Designing a nanobody against a Roadblock/LAMTOR2 domain

A phenylalanine begins a loop that leads into a helix on the target, a Roadblock/LAMTOR2 domain-containing protein from the TACK group of archaea.

Target sequence: MKAKYALEQSALEQKCDTLLKENEIRFVGLINSMGRLVAGGFKSCIDSPEDEAERQKMYMELVLRVSMRKDFDYCLGEVKYSASRREKAVMMSFPIDSFVMLISAEPNVDIDKTAGKIIKTIELN

Starting nanobody sequence: QLQLVESGGGLVQAGGSMRLSCAASRNIGDLRVGWHRQAPGKQRELVAKIYDGITDYADSVKGRFTISRDNTKNTVYLQMNSLKVEDTAVYYCAAVDFDEFRAYWGQGTQVTVSS

Every structure and effect on binding here is computed rather than measured. Numbering is sequential along each chain and follows no antibody scheme. Each round makes replacements in the incumbent, the best nanobody so far.

Which direction does binding move with E100R and R102D? Downward, by prediction, so the starting design stays. The replacements reverse two charges in CDR3, the third binding loop. Neither design has a reliable placement on the target, so contacts cannot explain the difference.

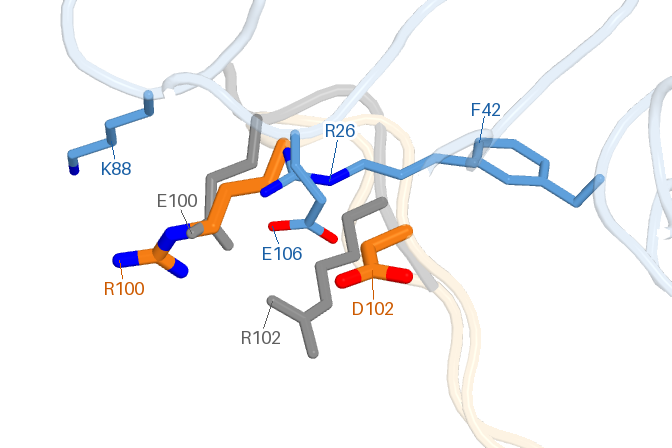
E100R and R102D are shown with old side chains gray, new ones orange, and target R26, F42, K88 and E106 blue. The close-ups each come from a single predicted structure, whose polar contacts are dashed; only those that persist from model to model count as bonds in the text.

Should D56T be avoided? No, it boosts predicted binding and enters the incumbent. The nanobody now takes a definite position, with T56 of CDR2 against target E50. Exchanging aspartate for neutral threonine plausibly removes repulsion from that glutamate.

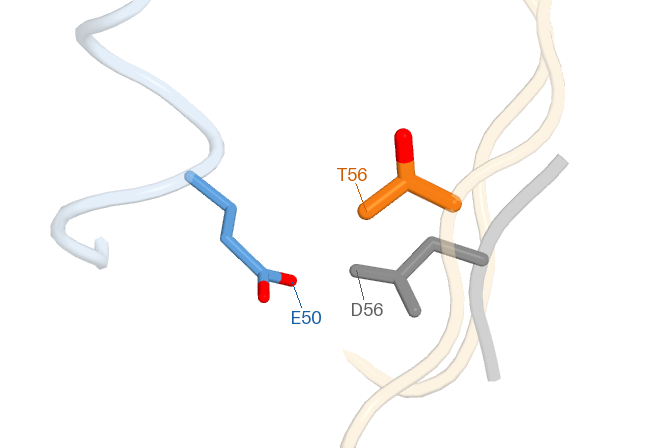
D56T is shown beside target E50.

Does the T56S and F101M variant weaken or strengthen association with the target? It greatly weakens modelled association and is discarded. In the incumbent, T56 touches target E50, while F101 of CDR3 nestles among target F27, F42, R55, M58, M91 and S104, its backbone hydrogen bonding to S104. The variant has no dependable placement. This largely hydrophobic pocket may prefer a ring, though either replacement could be responsible.

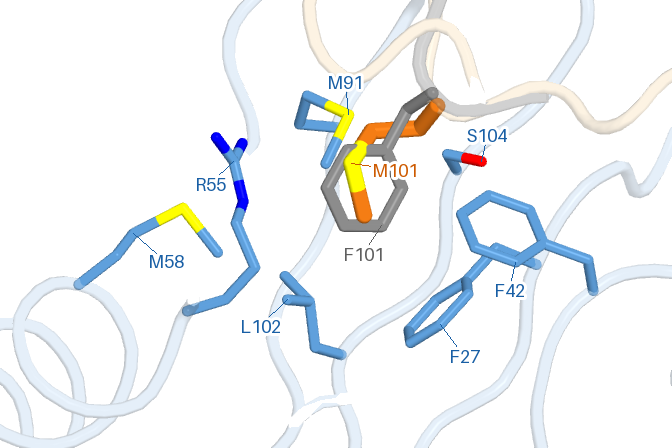
F101M appears among target F27, F42, M58 and M91.

Which way does binding move with F101V alone? Steeply downward in the prediction, so F101 stays. The pocket contacts give way to an uncertain placement. Valine is hydrophobic too, but probably too short to fill the space the ring occupies.

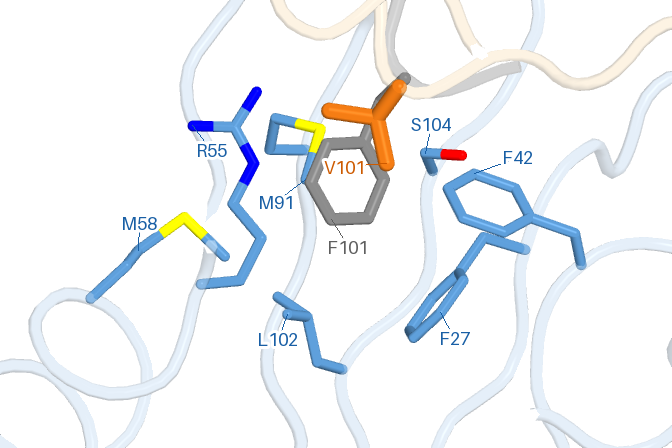
F101V is overlaid on the earlier pose among target F27, F42, M58 and M91.

Should R32N and F98Y be avoided? No, computed binding improves, and both carry forward. In CDR1, N32 hydrogen bonds to target D51 where arginine made a salt bridge. In CDR3, F98 lay against target E54 and R55, whereas Y98 meets F42 and R55 and hydrogen bonds to the latter. Binder H36 also gains a hydrogen bond to the target's I46 backbone, and binder K49 settles against D51. Tyrosine's polar ring seems well suited here, but neither replacement is tested alone.

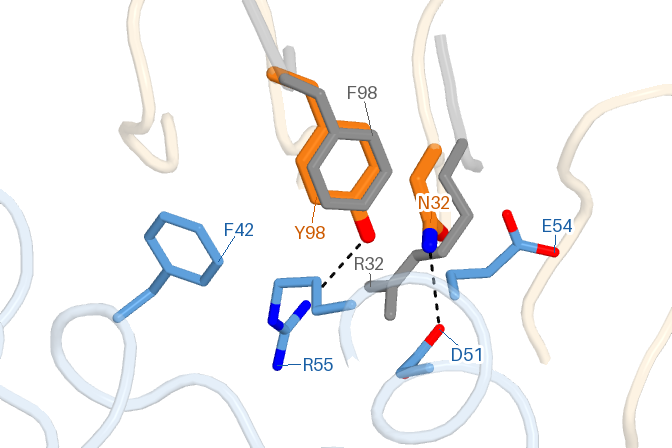
F98Y and R32N appear with target F42, D51, E54 and R55.

Do I54R, D99Q and F101W weaken or strengthen the association? They are predicted to strengthen it, and all three join the incumbent. R54 in CDR2 grazes target E54, where isoleucine had no lasting contact, although binder Y51 leaves that glutamate. Q99 turns a glancing contact with target K88 into a hydrogen bond. W101 keeps the phenylalanine's partners and may fill the pocket better, but the gain belongs to the trio.

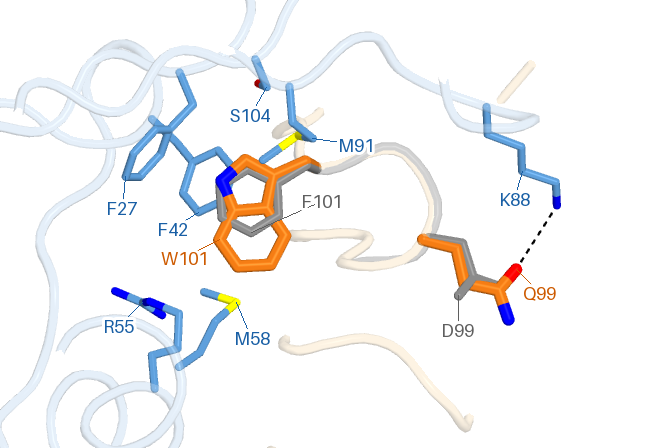
F101W and D99Q appear with target F27, F42, M58, K88 and M91.

Which direction does binding take with V96T and Y98T? Downward, as modelled, and neither is kept. Position 96 in CDR3 still touches target F42, but T98 loses the tyrosine's hold on target F42 and R55, even as binder Y51 regains target E54. The missing ring is the likelier cause.

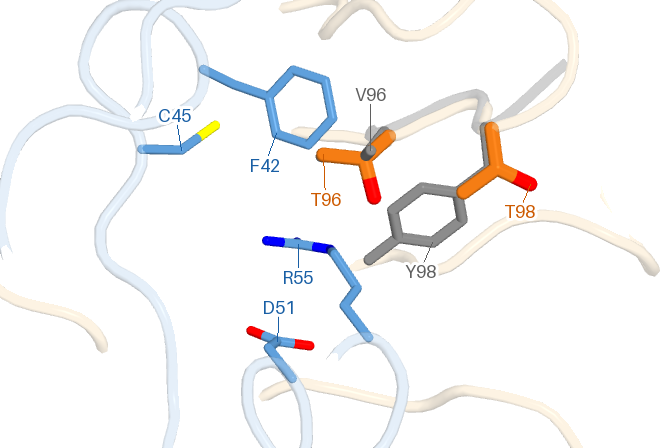
Y98T and V96T are drawn with target F42, C45, D51 and R55.

Should the combination of V96Y, Q99W and E100D be avoided? Yes, expected binding drops sharply. In the incumbent, V96 touches target F42, Q99 hydrogen bonds to target K88, and E100 leans on K88 while its backbone bonds to target R26. The variant cannot be placed reliably. Two added rings may crowd the interface, though no single cause is established.

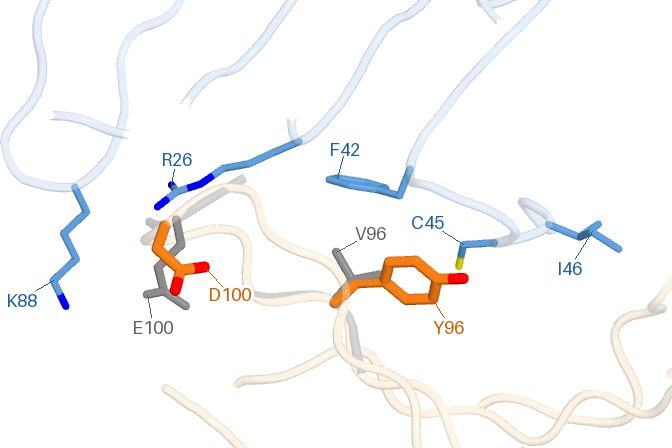
V96Y and E100D are overlaid on the earlier pose near target R26, F42 and K88.

Does the K49H and V96Y variant weaken or strengthen association? It weakens it severely in the prediction and is set aside. K49 in CDR2 forms a salt bridge with target D51 and a hydrogen bond to the target's I46 backbone, while V96 meets target F42. The variant has no settled position. Histidine, shorter and mostly neutral, probably cannot stand in for lysine, but V96Y is also suspect.

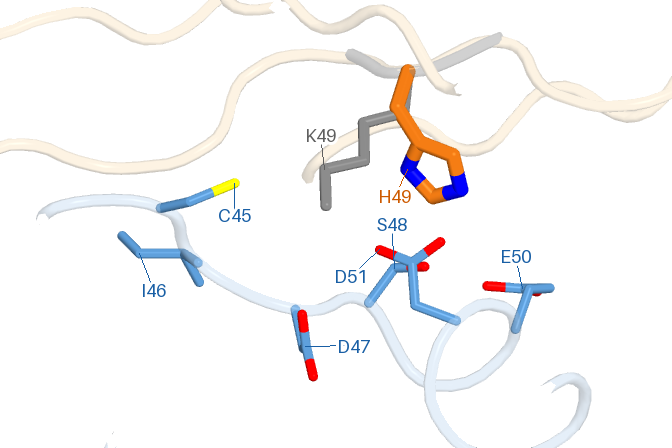
K49H is overlaid on the earlier pose near target I46, D47 and D51.

Where does binding go with N32M and A103R? Far downward, by computation, so the incumbent stands. R103 in CDR3 keeps alanine's contact with target F42 and adds a salt bridge to target D47, while binder Y51 and W101 pick up target E54 and Y59, respectively. However, M32 loses the hydrogen bond to target D51, and framework residues H36 and L46 let go of target I46. These losses apparently outweigh the gains.

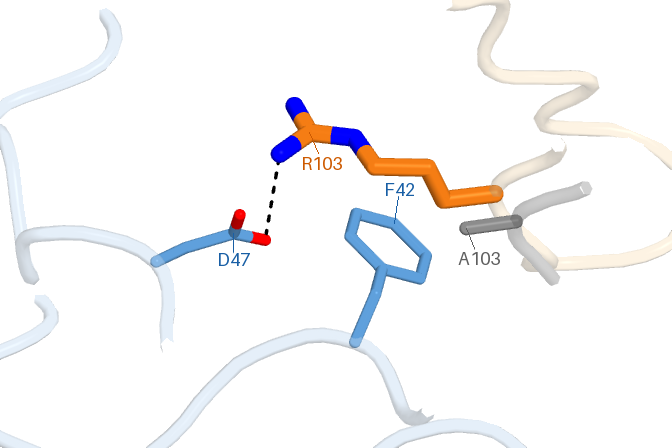
A103R is drawn with target F42 and D47.

Should K49F be avoided? Yes, predicted binding falls heavily, and the nanobody's placement becomes uncertain. This lone replacement shows that the position matters, presumably because a phenyl ring can supply neither lysine's salt bridge to target D51 nor its hydrogen bond to target I46.

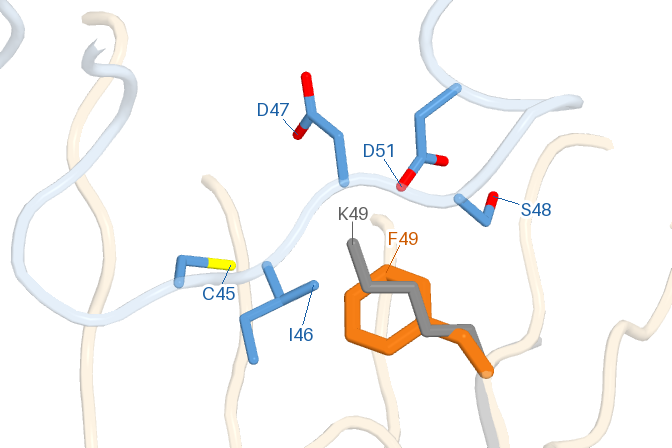
K49F is overlaid on the earlier pose near target I46, S48 and D51.

Do E100Q and R102Y weaken or strengthen the association? They greatly weaken it in the model and are dropped. The incumbent's E100 contacts target R26 and K88, and its R102 forms a salt bridge with target E106 despite lying against the similarly charged R26. No clear arrangement emerges for the variant. Removing both charges may spoil the electrostatic match along CDR3.

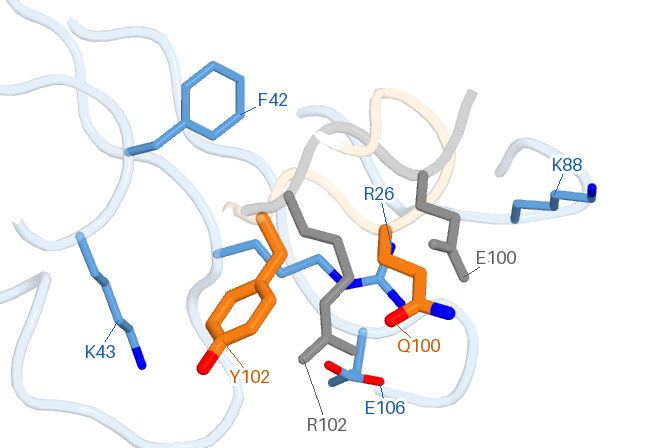
R102Y and E100Q are overlaid on the earlier pose near target R26, K88 and E106.

Which direction does binding move with K49S, Y98F and E100Q? Sharply downward, as predicted, leaving the incumbent unchanged. The variant lacks a trustworthy placement. Serine has neither lysine's reach nor its charge for target D51, phenylalanine lacks the hydroxyl that may bond to target R55, and glutamine removes a negative charge beside target K88. Any of these could contribute.

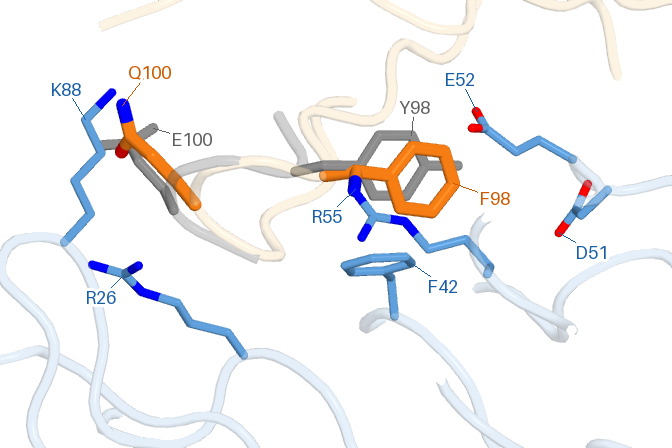
Y98F and E100Q appear with target R26, F42, R55 and K88.

Should the set of N32H, V96L and W101Q be avoided? Yes, modelled binding plunges. The incumbent's bond from N32 to target D51, its V96 contact with target F42 and its buried W101 give way to an undefined interface. Polar glutamine in the hydrophobic pocket is a likely culprit, though it is not isolated.

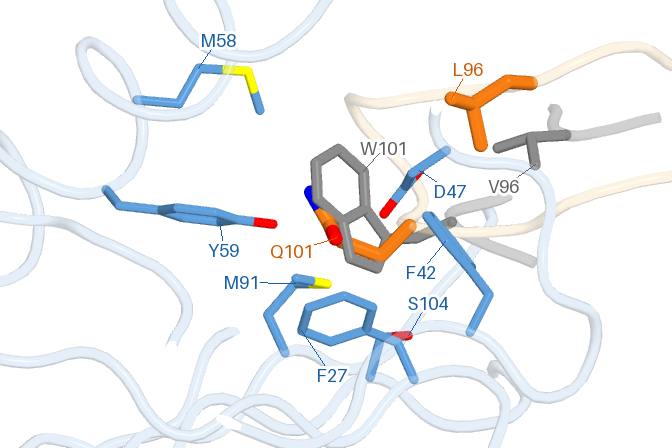
W101Q and V96L appear with target F27, F42, M58 and M91.

Does the D52K and A103E variant weaken or strengthen association? It strengthens predicted association and becomes the incumbent. Where alanine touched only target F42, E103 lies along F42, K43, S44 and C45 and hydrogen bonds to the backbone of the last three, as suits a carboxylate facing amide groups. Binder Y51 and V96 gain target E54 and C45, respectively, while binder W105 loses its bond to K43. Position 52 in CDR2 makes no lasting contact either way, though its charge reversal could help at a distance.

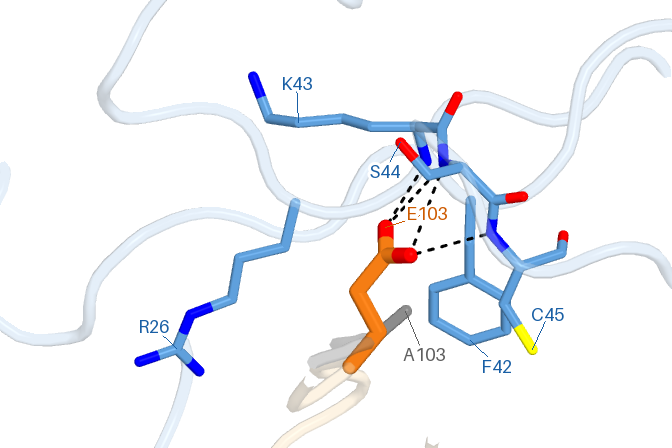
A103E is drawn with target R26, F42, K43, S44 and C45.

Which way does binding move with N32Q, W101F and E103S? Far downward in the computation, and none is retained. Q32 still bonds to target D51, and F101 keeps the pocket contacts except target L102. S103 touches only target F42, losing the backbone bonds, and binder H36 parts from target C45 and I46. A loosened grip on this loop plausibly explains much of the decline.

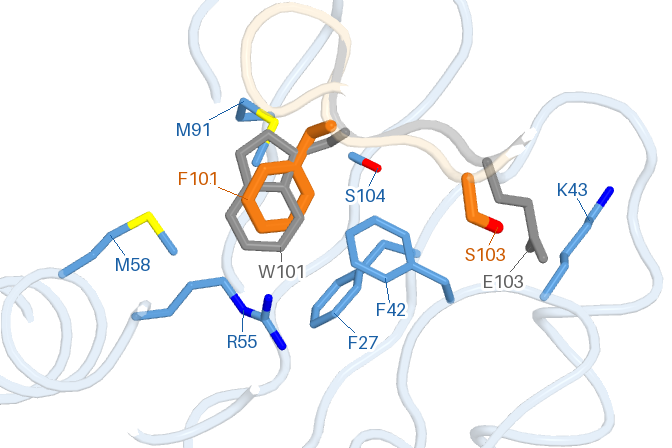
W101F and E103S appear with target F27, F42, K43, M58 and M91.

Should E103V be avoided? Yes, expected binding drops steeply, and the placement becomes unreliable. Valine's side chain cannot accept hydrogen bonds from the target's K43 to C45 backbone. Since designs with alanine, serine or arginine here do find a position, its branched shape may also fit poorly.

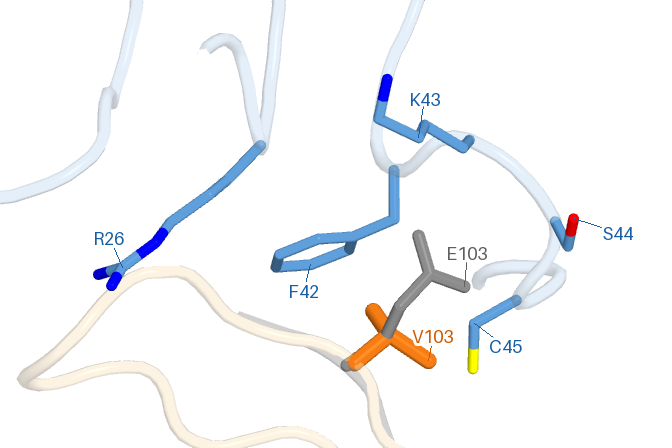
E103V is overlaid on the earlier pose near target F42, K43, S44 and C45.

The best design overall carries R32N, D52K, I54R, D56T, F98Y, D99Q, F101W and A103E. It has a confidently modelled interface and is predicted to bind far better than the start.

Final sequence: QLQLVESGGGLVQAGGSMRLSCAASRNIGDLNVGWHRQAPGKQRELVAKIYKGRTTYADSVKGRFTISRDNTKNTVYLQMNSLKVEDTAVYYCAAVDYQEWREYWGQGTQVTVSS

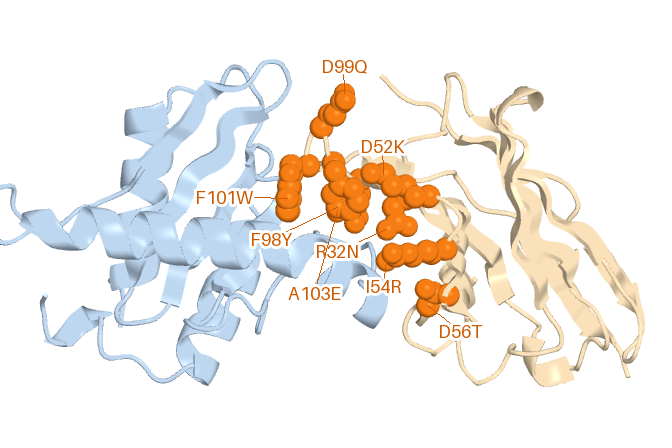
The final complex shows the target in pale blue and the binder in pale orange, with side chains that differ from the start as orange spheres.

The predictions favor a CDR3 gathered around target F42. It offers a large aromatic at 101 for the pocket lined by target F27, M58 and M91, glutamate at 103 for the target's K43 to C45 backbone, and tyrosine at 98 for target R55. Compact V96 and charged E100 and R102 also appear worth keeping, although they are only tested in combinations.

Along the target's acidic helix, the predictions favor lysine at binder position 49 and a hydrogen bonding side chain such as asparagine at 32, both facing target D51, with neutral threonine at 56 beside target E50. Framework H36 and L46 hold target I46. The choices to avoid are a small or polar residue at 101, valine at 103, aspartate at 56, loss of the lysine at 49, and probably bulk at 96 or anything that pulls the framework off the target's loop.